# Designing an antibody against an aminomethyltransferase C-terminal domain protein

The target is the aminomethyltransferase C-terminal domain-containing protein from a Saprospirales bacterium.

Target sequence, whose residues carry no prefix: MTKLNKNGRFPSKDFFIAQKEKGLEKSLVGFIMEDKRIPRKGYPILDMEGHVIGEVTSGTHSPSLDVPVGMGYVLKAHAVPQTNIQIDFGRKSQVARLIKLPFYKKPE

Starting antibody Fv, numbered sequentially along the heavy (H:) and light (L:) chains: VH: DVQLKQSGSSLVQPSQSLSVTCTVSGFSLTDYDIHWVRQSPGKGLEWLGVIEDDGDTQYNAAFISRLSITKDNSKSQVFFKMNSLQARDTAIYYCAREDDDDREDDTIEYWGQGTSVTVSS VL: DIQVTQTPSSLSASLGGKVTITCKTSQDIYNMVAWYQHKPGKGPRLLIHYASILQPGIPSRFSGSGSGRDYSFSISNLEPEDIATYYCLQRRLSETFGGGTKLEIK

Co-folded model of the target and the binder:
């Protein structure tokens, strides 16, 4: 579900155009995979409805988290920490959770 | 060592069914997907379907009405069945495994020896 | 389903030459394409995955490129062992082979 209607009002055409252009901006995000497959640079990032919202820039296995993690650029409207996205692995997609970078707290 | 060994093949009469068993070793069927591909003189390579590590299947739409892929994880066997064969189904049928699960693309890499199937009277 | 059009269906080229084979898809596949070599009596041999990544042990005279819906595969410095049929395999949402390209040398 998107949060397109922030206050239940429909602004002017110029405001809609500006909002659309702002929605095309991308943000760098981190994510944690729910499965063992490692996301790779270039893989599409999808919303939970399957629409392409971005692209993976890196992925690796996290020794501390014992799951794959990655980074990518996503449309700013979808760059909401603690929400779910999908990574397109081709025949299958896999769920990942957006997180605020950095992935780890510094060791205590 | 990864190996996929297929049952021997046969002459099949028109409208009959084909059954091929793929016995795997060197890995567990609970960890890898197994694909089926055929090579025919008229169409070259055709992807037929896949049975996934969790047992779910996906079939090529052109074959879905007559194709069934099942497996027995404990016996390390995958079973391919295709019904209503006709002359155009004459081909070499392969089972194949995707690459290691640590890779990002899971491309089909390991192939069985092939099962030659001829459909004729 | 994603449709794949592979061209040409056959090629004839000289030793030491270069050939290029193309695959076009009916929708974006985000580099989820592999290239295979197939010789009679053997299973297909994976050459390139993810559009451009060369498999270990495959000579660097094989290459792949492309994006979106348009992908290319090239063999430079052709050798006699390259006589084979070549296929692309698109791997997004489903698996679809191209129609193949028979390569003849000379």
């Amino acid at each position: 579900m998107t949060k397109l209607n922030k206050n239940g009002r429909f602004p002017s055409k110029d405001f809609f155009i500006a909002q659309k252009e702002k929605g095309l901006e991308k943000s760098l995000v981190g994510f944690i995979m729910e499965d063992k497959r490692i996301p790779r640079k270039g893989y599409p990032i999808l919303d939970m409805e399957g629409h392409v919202i971005g692209e993976v820039t890196s992925g690796t296995h996290s020794p501390s988290l014992d799951v794959p993690v990655g980074m990518g650029y996503v449309l700013k409207a979808h760059a909401v920490p603690q929400t779910n996205i999908q990574i397109d692995f081709g025949r299958k997609s896999q769920v990942a959770r957006l997180i605020k970078l950095p992935f780890y707290k510094k060791p205590e | 060592d990864v190996q996929l060994k297929q049952s021997g093949s046969s002459l099949v009469q028109p409208s009959q069914s084909l059954s091929v068993t793929c016995t795997v070793s060197g890995f567990s069927l609970t960890d890898y997907d197994i694909h089926w591909v055929r090579q025919s003189p008229g169409k070259g390579l055709e992807w037929l379907g896949v049975i996934e590590d969790d047992g779910d299947t996906q079939y090529n739409a052109a074959f879905i009405s007559r194709l069934s892929i099942t497996k027995d994880n404990s016996k390390s066997q995958v079973f391919f069945k295709m019904n209503s064969l006709q002359a155009r189904d004459t081909a070499i049928y392969y089972c194949a495994r995707e690459d290691d699960d640590d890779r990002e693309d899971d491309t089909i890499e390991y192939w069985g020896q092939g099962t030659s199937v001829t459909v004729s009277s | 389903d994603i449709q794949v059009t592979q061209t040409p269906s056959s090629l004839s080229a000289s030793l030491g030459g270069k050939v290029t084979i193309t695959c076009k898809t009916s929708q974006d596949i985000y580099n989820m394409v592999a290239w295979y070599q197939h010789k009679p009596g053997k299973g297909p041999r994976l050459l390139i995955h993810y559009a451009s990544i060369l498999q270990p042990g495959i000579p660097s005279r094989f290459s792949g490129s492309g994006s979106g819906r348009d992908y290319s595969f090239s063999i430079s410095n052709l050798e006699p062992e390259d006589i084979a049929t070549y296929y692309c395999l698109q791997r997004r949402l489903s698996e679809t082979f191209g129609g193949g390209t028979k390569l003849e040398i000379k």

None of these antibodies has been made or tested, so every structure and binding effect is a prediction.

## CDR-H3 and CDR-L1

What does H:Arg103 to Tyr do in CDR-H3?

Result: The mutant scores level with the starting design, which remains the running best. The arginine has no stable partner, while the tyrosine rests against target Ile38. A ring suits that hydrophobic side chain, but the new contact brings no clear gain.

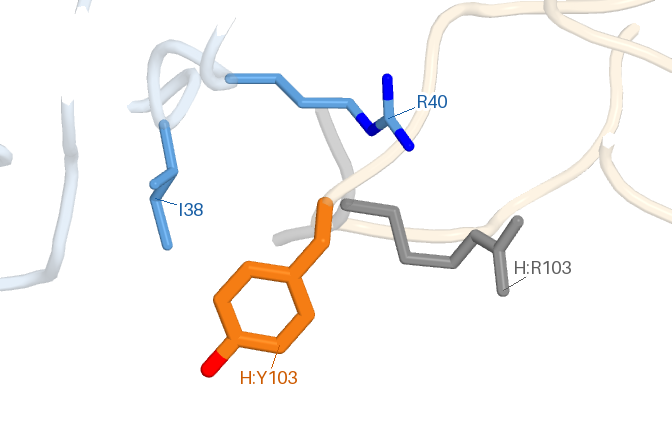
H:Arg103 (gray) to Tyr (orange), with target Ile38 and Arg40 in blue. Here and below, any dashes link polar atoms that lie close in one sampled model; the discussion ignores those that don't recur across predictions.

What about L:Met32 to Phe, in CDR-L1?

Result: This substitution is predicted to boost binding greatly, and the mutant becomes the running best. Methionine lies against target Asp88, Phe89 and Gly90. Phenylalanine keeps those contacts and also reaches Tyr43 and Pro44, so its broad, rigid ring probably spans the two stretches of target better than a flexible chain can. Elsewhere, H:Gln58 gains a hydrogen bond to target Arg91, and L:Tyr50 loses one to the Lys41 backbone.

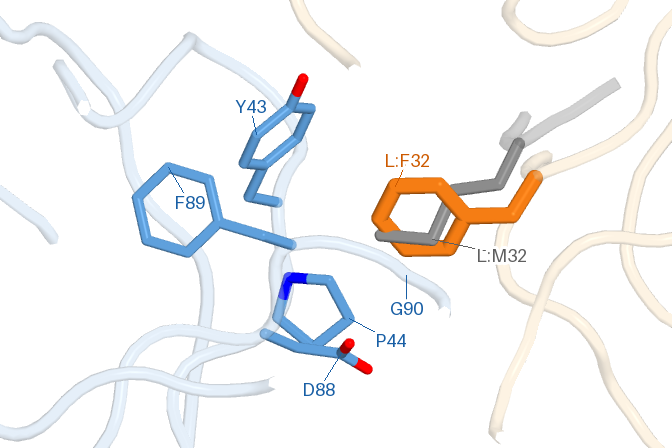
L:Met32 to Phe, with target Tyr43, Pro44, Asp88, Phe89 and Gly90.

## The loops around target Arg91 and Tyr43

How does the design respond to H:Val50 to Leu in CDR-H2, H:Asp106 to Glu in CDR-H3 and L:Arg91 to Lys in CDR-L3?

Result: The mutant scores far below the running best. Leucine touches target Arg91 as valine does, and the longer glutamate forms salt bridges with Arg37 and Arg91, which aspartate only grazes. However, the lysine loses the backbone hydrogen bond between L:Arg91 and target Arg91, and hydrogen bonds from H:Gln58 and H:Asp105 also go. These losses may outweigh the new charge pairs.

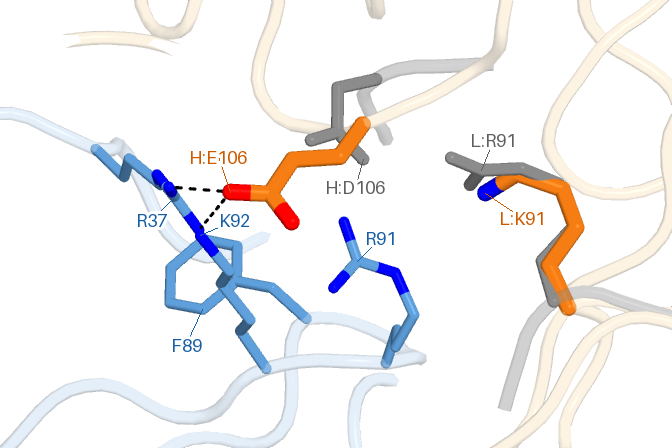
H:Asp106 to Glu and L:Arg91 to Lys, with target Arg37, Phe89, Arg91 and Lys92.

Does H:Asp105 to Val, in CDR-H3, make a difference?

Result: Predicted binding is about the same, and the running best stays. A backbone hydrogen bond with target Tyr43 disappears, while H:Glu98 gains a salt bridge to Arg91. In this setting, the aspartate seems dispensable.

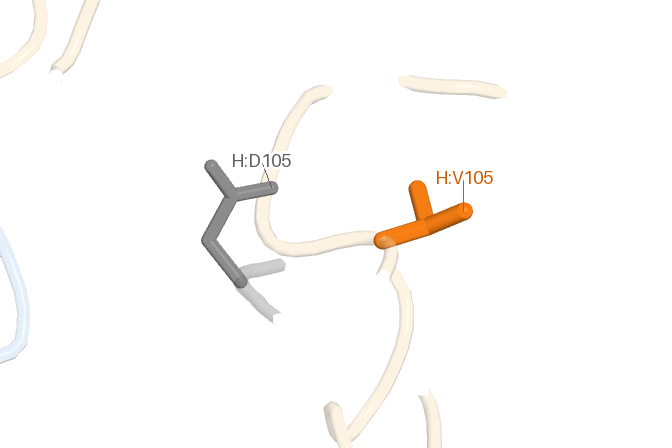
H:Asp105 to Val, with the old binder laid onto the new pose and no target residue near enough to draw.

What follows from H:Asp102 to Leu and H:Asp106 to Gly in CDR-H3, together with L:Glu95 to Gly in CDR-L3?

Result: This mutant is predicted to bind worse than the running best. Position H:102 trades a glancing contact with target Arg40 for packing against Lys36, and H:Gly106 only brushes Arg91. Removing the L:Glu95 side chain takes away its packing and salt bridge with target Arg91. That is a plausible cost, though backbone hydrogen bonds between CDR-H3 and Tyr43 are lost too.

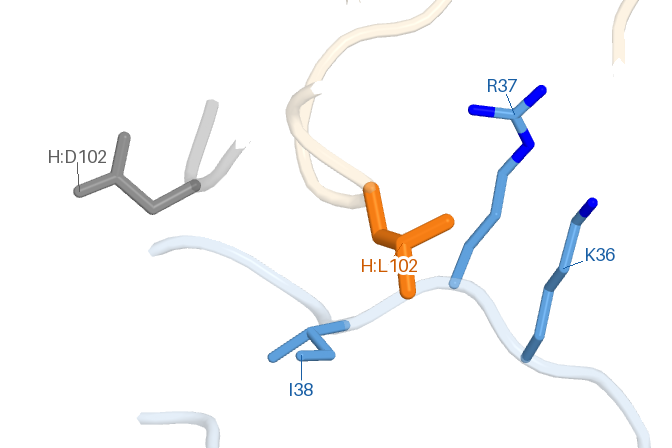
H:Asp102 to Leu, with target Lys36, Arg37 and Ile38 and the old binder laid onto the new pose.

How do H:Asp102 to Glu, L:Phe32 to Tyr and L:Arg91 to Tyr fare together?

Result: They are predicted to diminish binding sharply and are not kept. H:Glu102 gains a backbone hydrogen bond with target Arg40, while H:Glu104 stops packing against that residue. L:Tyr91 preserves the backbone bond to target Arg91. L:Tyr32 bonds to the Asp88 backbone but loses touch with Tyr43. Its added hydroxyl may shift a well-fitted ring, although this mutant cannot separate the three effects.

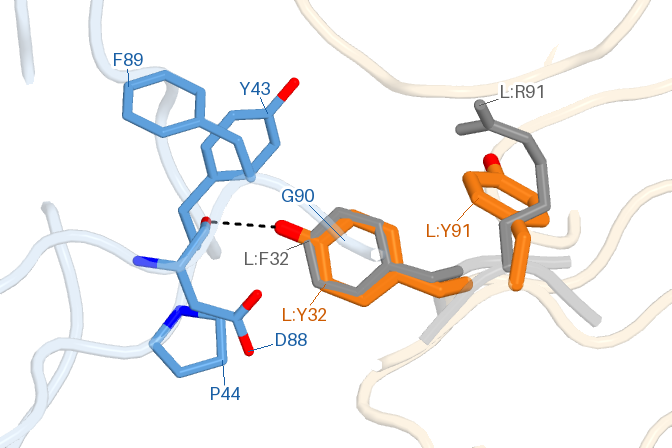
L:Phe32 to Tyr and L:Arg91 to Tyr, with target Tyr43, Pro44, Asp88, Phe89 and Gly90.

What happens with H:Asp53 to Glu in CDR-H2, H:Asp105 to Gln in CDR-H3 and L:Arg92 to Lys in CDR-L3?

Result: The combination scores far below the running best. H:Glu53 exchanges a salt bridge with target Lys36 for one with Lys92, but approaches the negative Asp35. H:Gln105 loses the backbone bond with Tyr43. L:Lys92 still pairs with Asp88, yet its neighbor L:Leu93 loses a backbone bond to Gly90, and L:Arg91 sits close to the positive charge of target Arg91. Repulsion and lost backbone pairing may both contribute.

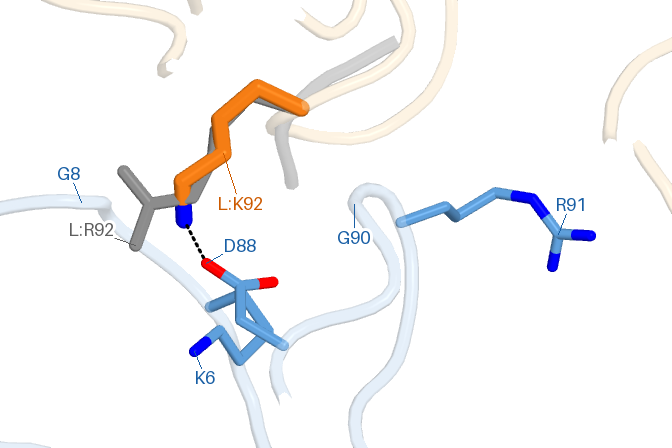
L:Arg92 to Lys, with target Asp88, Gly90 and Arg91 and the old binder laid onto the new pose.

And H:Gln58 to Glu in CDR-H2, H:Asp105 to Pro in CDR-H3 and L:Leu93 to Arg in CDR-L3?

Result: The mutant roughly ties with the running best and is not carried forward. H:Glu58 gives up glutamine's hydrogen bond and packing with target Arg91. Proline replaces the backbone bond to Tyr43 with packing against Arg40 and Tyr43, perhaps offsetting that loss. L:Arg93 keeps the bond to Gly90, which uses only backbone atoms.

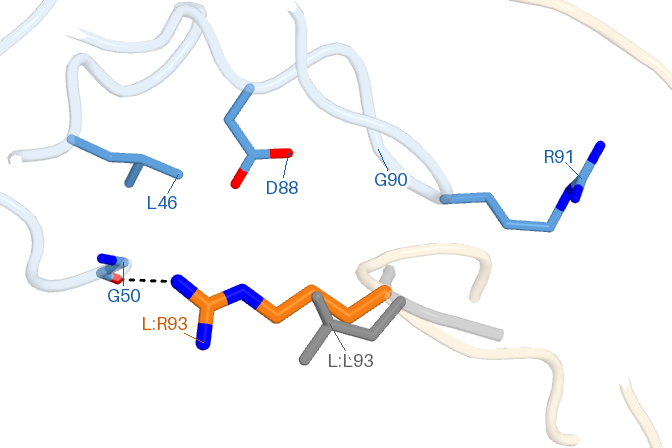
L:Leu93 to Arg, with target Leu46, Asp88, Gly90 and Arg91.

## CDR-H3 and target Arg37

What is the effect of H:Asp101 to Asn, which removes a charge from CDR-H3?

Result: Predicted binding is essentially unchanged, so the running best stands. Aspartate has no lasting contact with the target, and asparagine only skims Arg37.

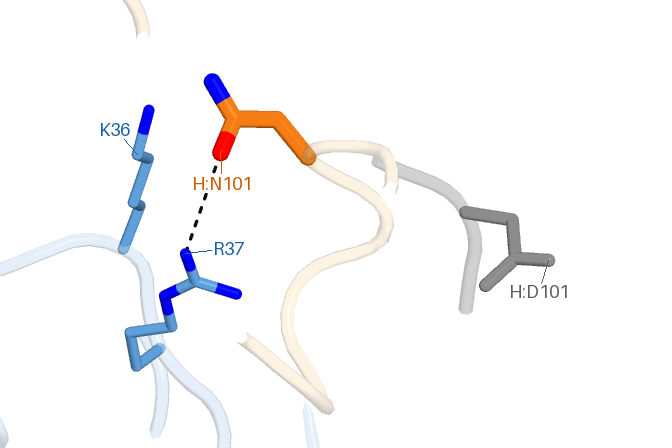
H:Asp101 to Asn, with target Lys36 and Arg37 and the old binder laid onto the new pose.

What if H:Asp101 to Asn comes with H:Asp99 to Lys, also in CDR-H3, and L:Arg91 to Tyr?

Result: This mutant is predicted to bind better and becomes the running best. Neither aspartate holds the target steadily, whereas H:Lys99 and H:Asn101 both make backbone hydrogen bonds with Arg37. So does H:Asp100, and the H:Arg103 backbone pairs with Ile38. L:Tyr91 retains the bond to target Arg91 and adds packing against Gly90.

The gain may come from CDR-H3 settling along the target, or from removing a positive charge near target Arg91. No substitution can take the credit alone.

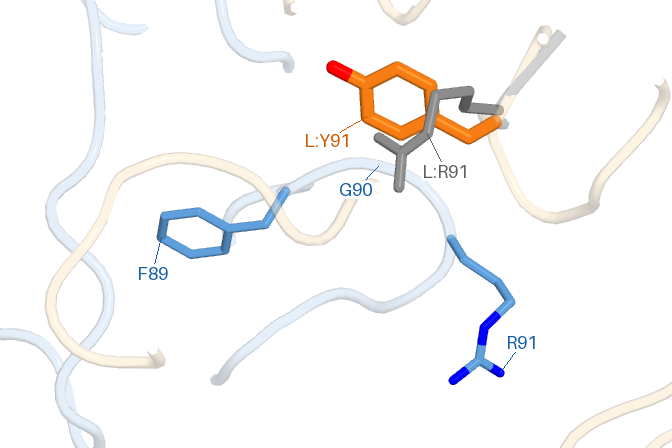
L:Arg91 to Tyr, with target Phe89, Gly90 and Arg91.

How does H:Glu98 to Arg, near the base of CDR-H3, affect the design?

Result: It is predicted to diminish binding severely and is dropped. Glutamate forms a salt bridge with target Arg37, while arginine puts a like charge beside it. The backbone bonds from H:Lys99, H:Asp100 and H:Asn101 to Arg37 all vanish. Repulsion probably displaces this stretch, and a new salt bridge from H:Asp106 to Arg37 does not make up for it.

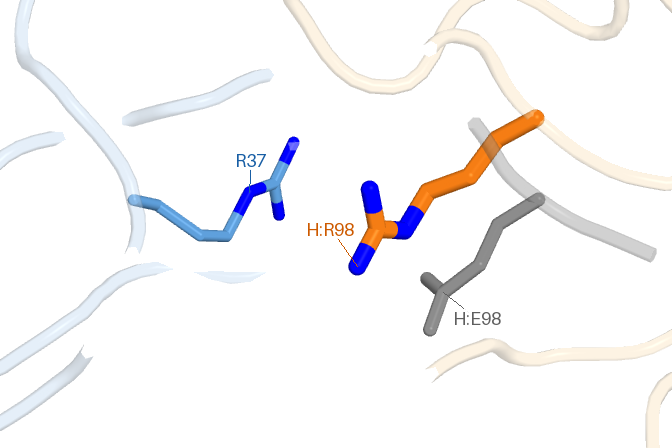
H:Glu98 to Arg, with target Arg37.

## The light chain at target Pro44 and Asp88

What does L:Phe32 to Ile do?

Result: The mutant scores far below the running best. No reliable bound structure emerges, so its contacts are unknown. A short, branched isoleucine probably cannot cover the surface that phenylalanine spans, from target Tyr43 and Pro44 across to Asp88, Phe89 and Gly90.

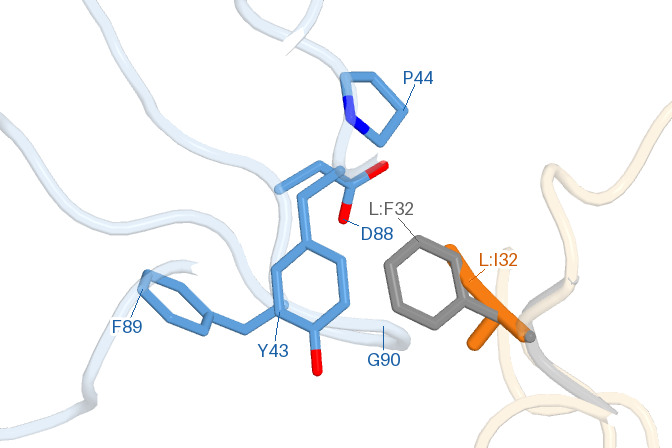
L:Phe32 to Ile, laid onto the earlier design's pose, with target Tyr43, Pro44, Asp88, Phe89 and Gly90.

What about H:Asn101 to Asp, combined with L:Tyr30 to Trp and L:Phe32 to Leu in CDR-L1?

Result: This mutant is predicted to bind much worse than the running best, and its placement on the target is uncertain. The substitutions alter a residue bonded to Arg37 and both rings that lie against Pro44. Losing phenylalanine is a reasonable suspect given the isoleucine outcome, but the other changes could also matter.

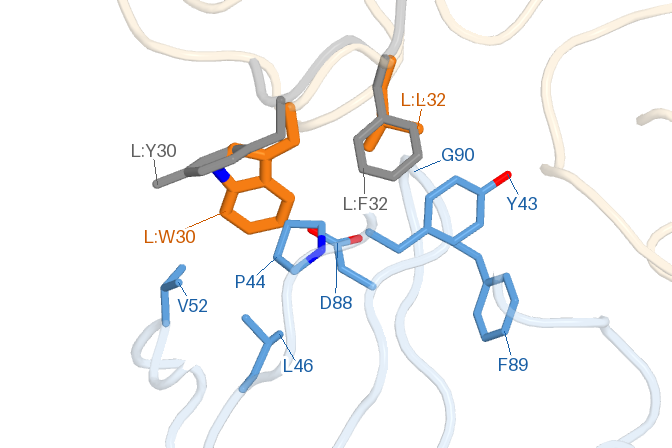
L:Tyr30 to Trp and L:Phe32 to Leu, laid onto the earlier design's pose, with target residues including Tyr43, Pro44 and Phe89.

How does H:Asn101 to Asp fare alongside L:Arg92 to Met and L:Leu93 to Tyr?

Result: The mutant scores far below the running best, again without a trustworthy model of the complex. In the running best, L:Arg92 forms a salt bridge with target Asp88, and L:Leu93 and H:Asn101 pair with the backbones of Gly90 and Arg37. Neutral methionine cannot make that salt bridge, but there are no new contacts to confirm a cause.

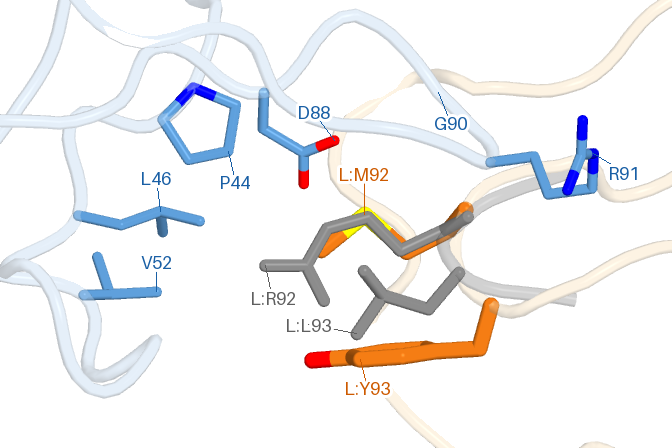
L:Arg92 to Met and L:Leu93 to Tyr, laid onto the earlier design's pose, with target residues including Asp88, Gly90 and Arg91.

## CDR-H2 and CDR-H3 near target Lys92

What comes of H:Glu52 to Asp in CDR-H2, with H:Arg103 to Tyr and H:Asp106 to Gly?

Result: Together they are predicted to boost binding, giving a new running best. H:Asp52 keeps the salt bridge to target Arg91 and adds packing and a salt bridge with Lys92. H:Tyr103 lies against Ile38 and Arg40 and makes a backbone hydrogen bond with Arg37, while H:Asp102 takes over the backbone pairing with Ile38. H:Gly106 surrenders most of aspartate's contacts along Phe89 to Lys92.

The tyrosine makes little difference alone in the starting design, and the glycine appears in an earlier, lower-scoring mutant. Any benefit from either may depend on its surroundings.

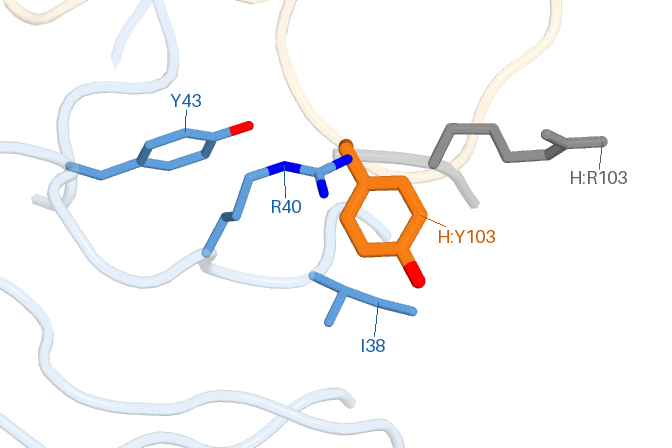
H:Arg103 to Tyr, with target Ile38, Arg40 and Tyr43.

Where do H:Asp53 to Ala, H:Gln58 to Glu and H:Asp105 to Pro take the design?

Result: The mutant is predicted to bind far worse than the running best. By now, H:Asp105 forms salt bridges with target Arg37 and Arg91 and hydrogen bonds with the backbones of Phe89, Arg91 and Lys92. Proline, lacking both a charge and a backbone NH, merely rests against Arg37 and Phe89. This may explain why it is tolerated earlier, when the aspartate does much less.

Position H:53 has no stable contact either way. H:Glu58 gains a salt bridge to target Arg91, but H:Asp52 loses its own.

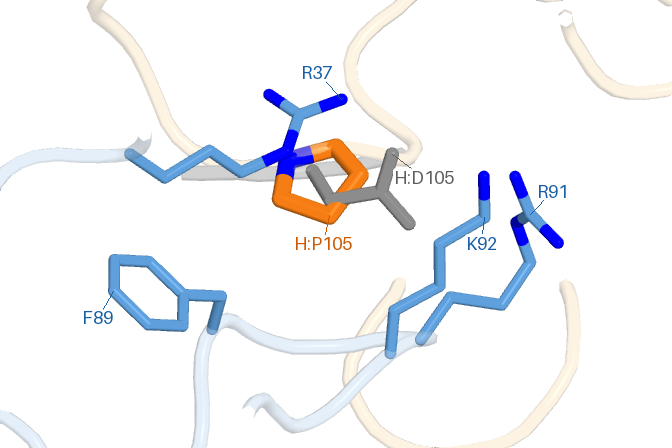
H:Asp105 to Pro, with target Arg37, Phe89, Arg91 and Lys92.

What happens with H:Asp52 to Glu, H:Asp102 to Tyr and H:Asp105 to Pro?

Result: The mutant scores below the running best. H:Glu52 preserves the salt bridges to target Arg91 and Lys92, and H:Tyr102 preserves the backbone bond to Ile38. Proline touches Arg37, Phe89 and Lys92 but again forfeits aspartate's polar bonds, making it the likeliest cause, though not an isolated one.

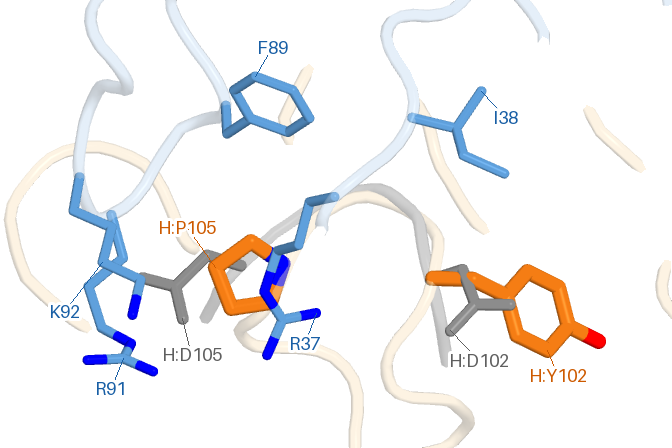
H:Asp105 to Pro and H:Asp102 to Tyr, with target Arg37, Ile38, Phe89, Arg91 and Lys92.

## The whole interface

The best design overall carries H:Glu52 to Asp, H:Asp99 to Lys, H:Asp101 to Asn, H:Arg103 to Tyr, H:Asp106 to Gly, L:Met32 to Phe and L:Arg91 to Tyr. It is predicted to bind far better than the start, and its interface is modelled with confidence.

Final sequence: VH: DVQLKQSGSSLVQPSQSLSVTCTVSGFSLTDYDIHWVRQSPGKGLEWLGVIDDDGDTQYNAAFISRLSITKDNSKSQVFFKMNSLQARDTAIYYCAREKDNDYEDGTIEYWGQGTSVTVSS VL: DIQVTQTPSSLSASLGGKVTITCKTSQDIYNFVAWYQHKPGKGPRLLIHYASILQPGIPSRFSGSGSGRDYSFSISNLEPEDIATYYCLQYRLSETFGGGTKLEIK

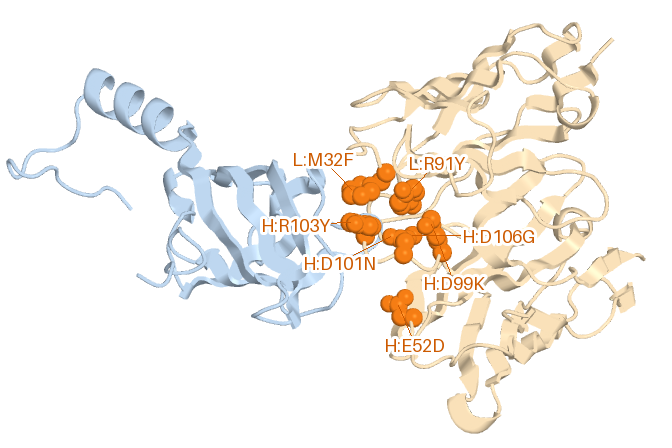
The final complex, with the target pale blue, the binder pale orange and side chains that differ from the start as orange spheres.

The predictions most clearly favor phenylalanine at L:32, bridging target Tyr43 and Pro44 to the stretch from Asp88 to Gly90. Methionine and isoleucine score far below it, as do combinations containing leucine or tyrosine.

They also favor acidic side chains facing the target's basic residues: H:Glu98 at Arg37, H:Asp33 and H:Asp52 at Arg91 and Lys92, L:Glu95 at Arg91, and H:Asp105 between Arg37 and Arg91. The acidic target Asp88 is met by L:Arg92. Backbone hydrogen bonds complete the fit, with CDR-H3 running along Arg37 and Ile38, and CDR-L3 along Gly90 and Arg91.

The predictions argue against a positive charge at H:98 and, less directly, against removing the charges at L:92 and L:95 or placing proline at H:105 once that aspartate is fully engaged. Several lower-scoring mutants gain salt bridges, so a new charge pair looks worthwhile only when the ring packing and backbone bonds survive it.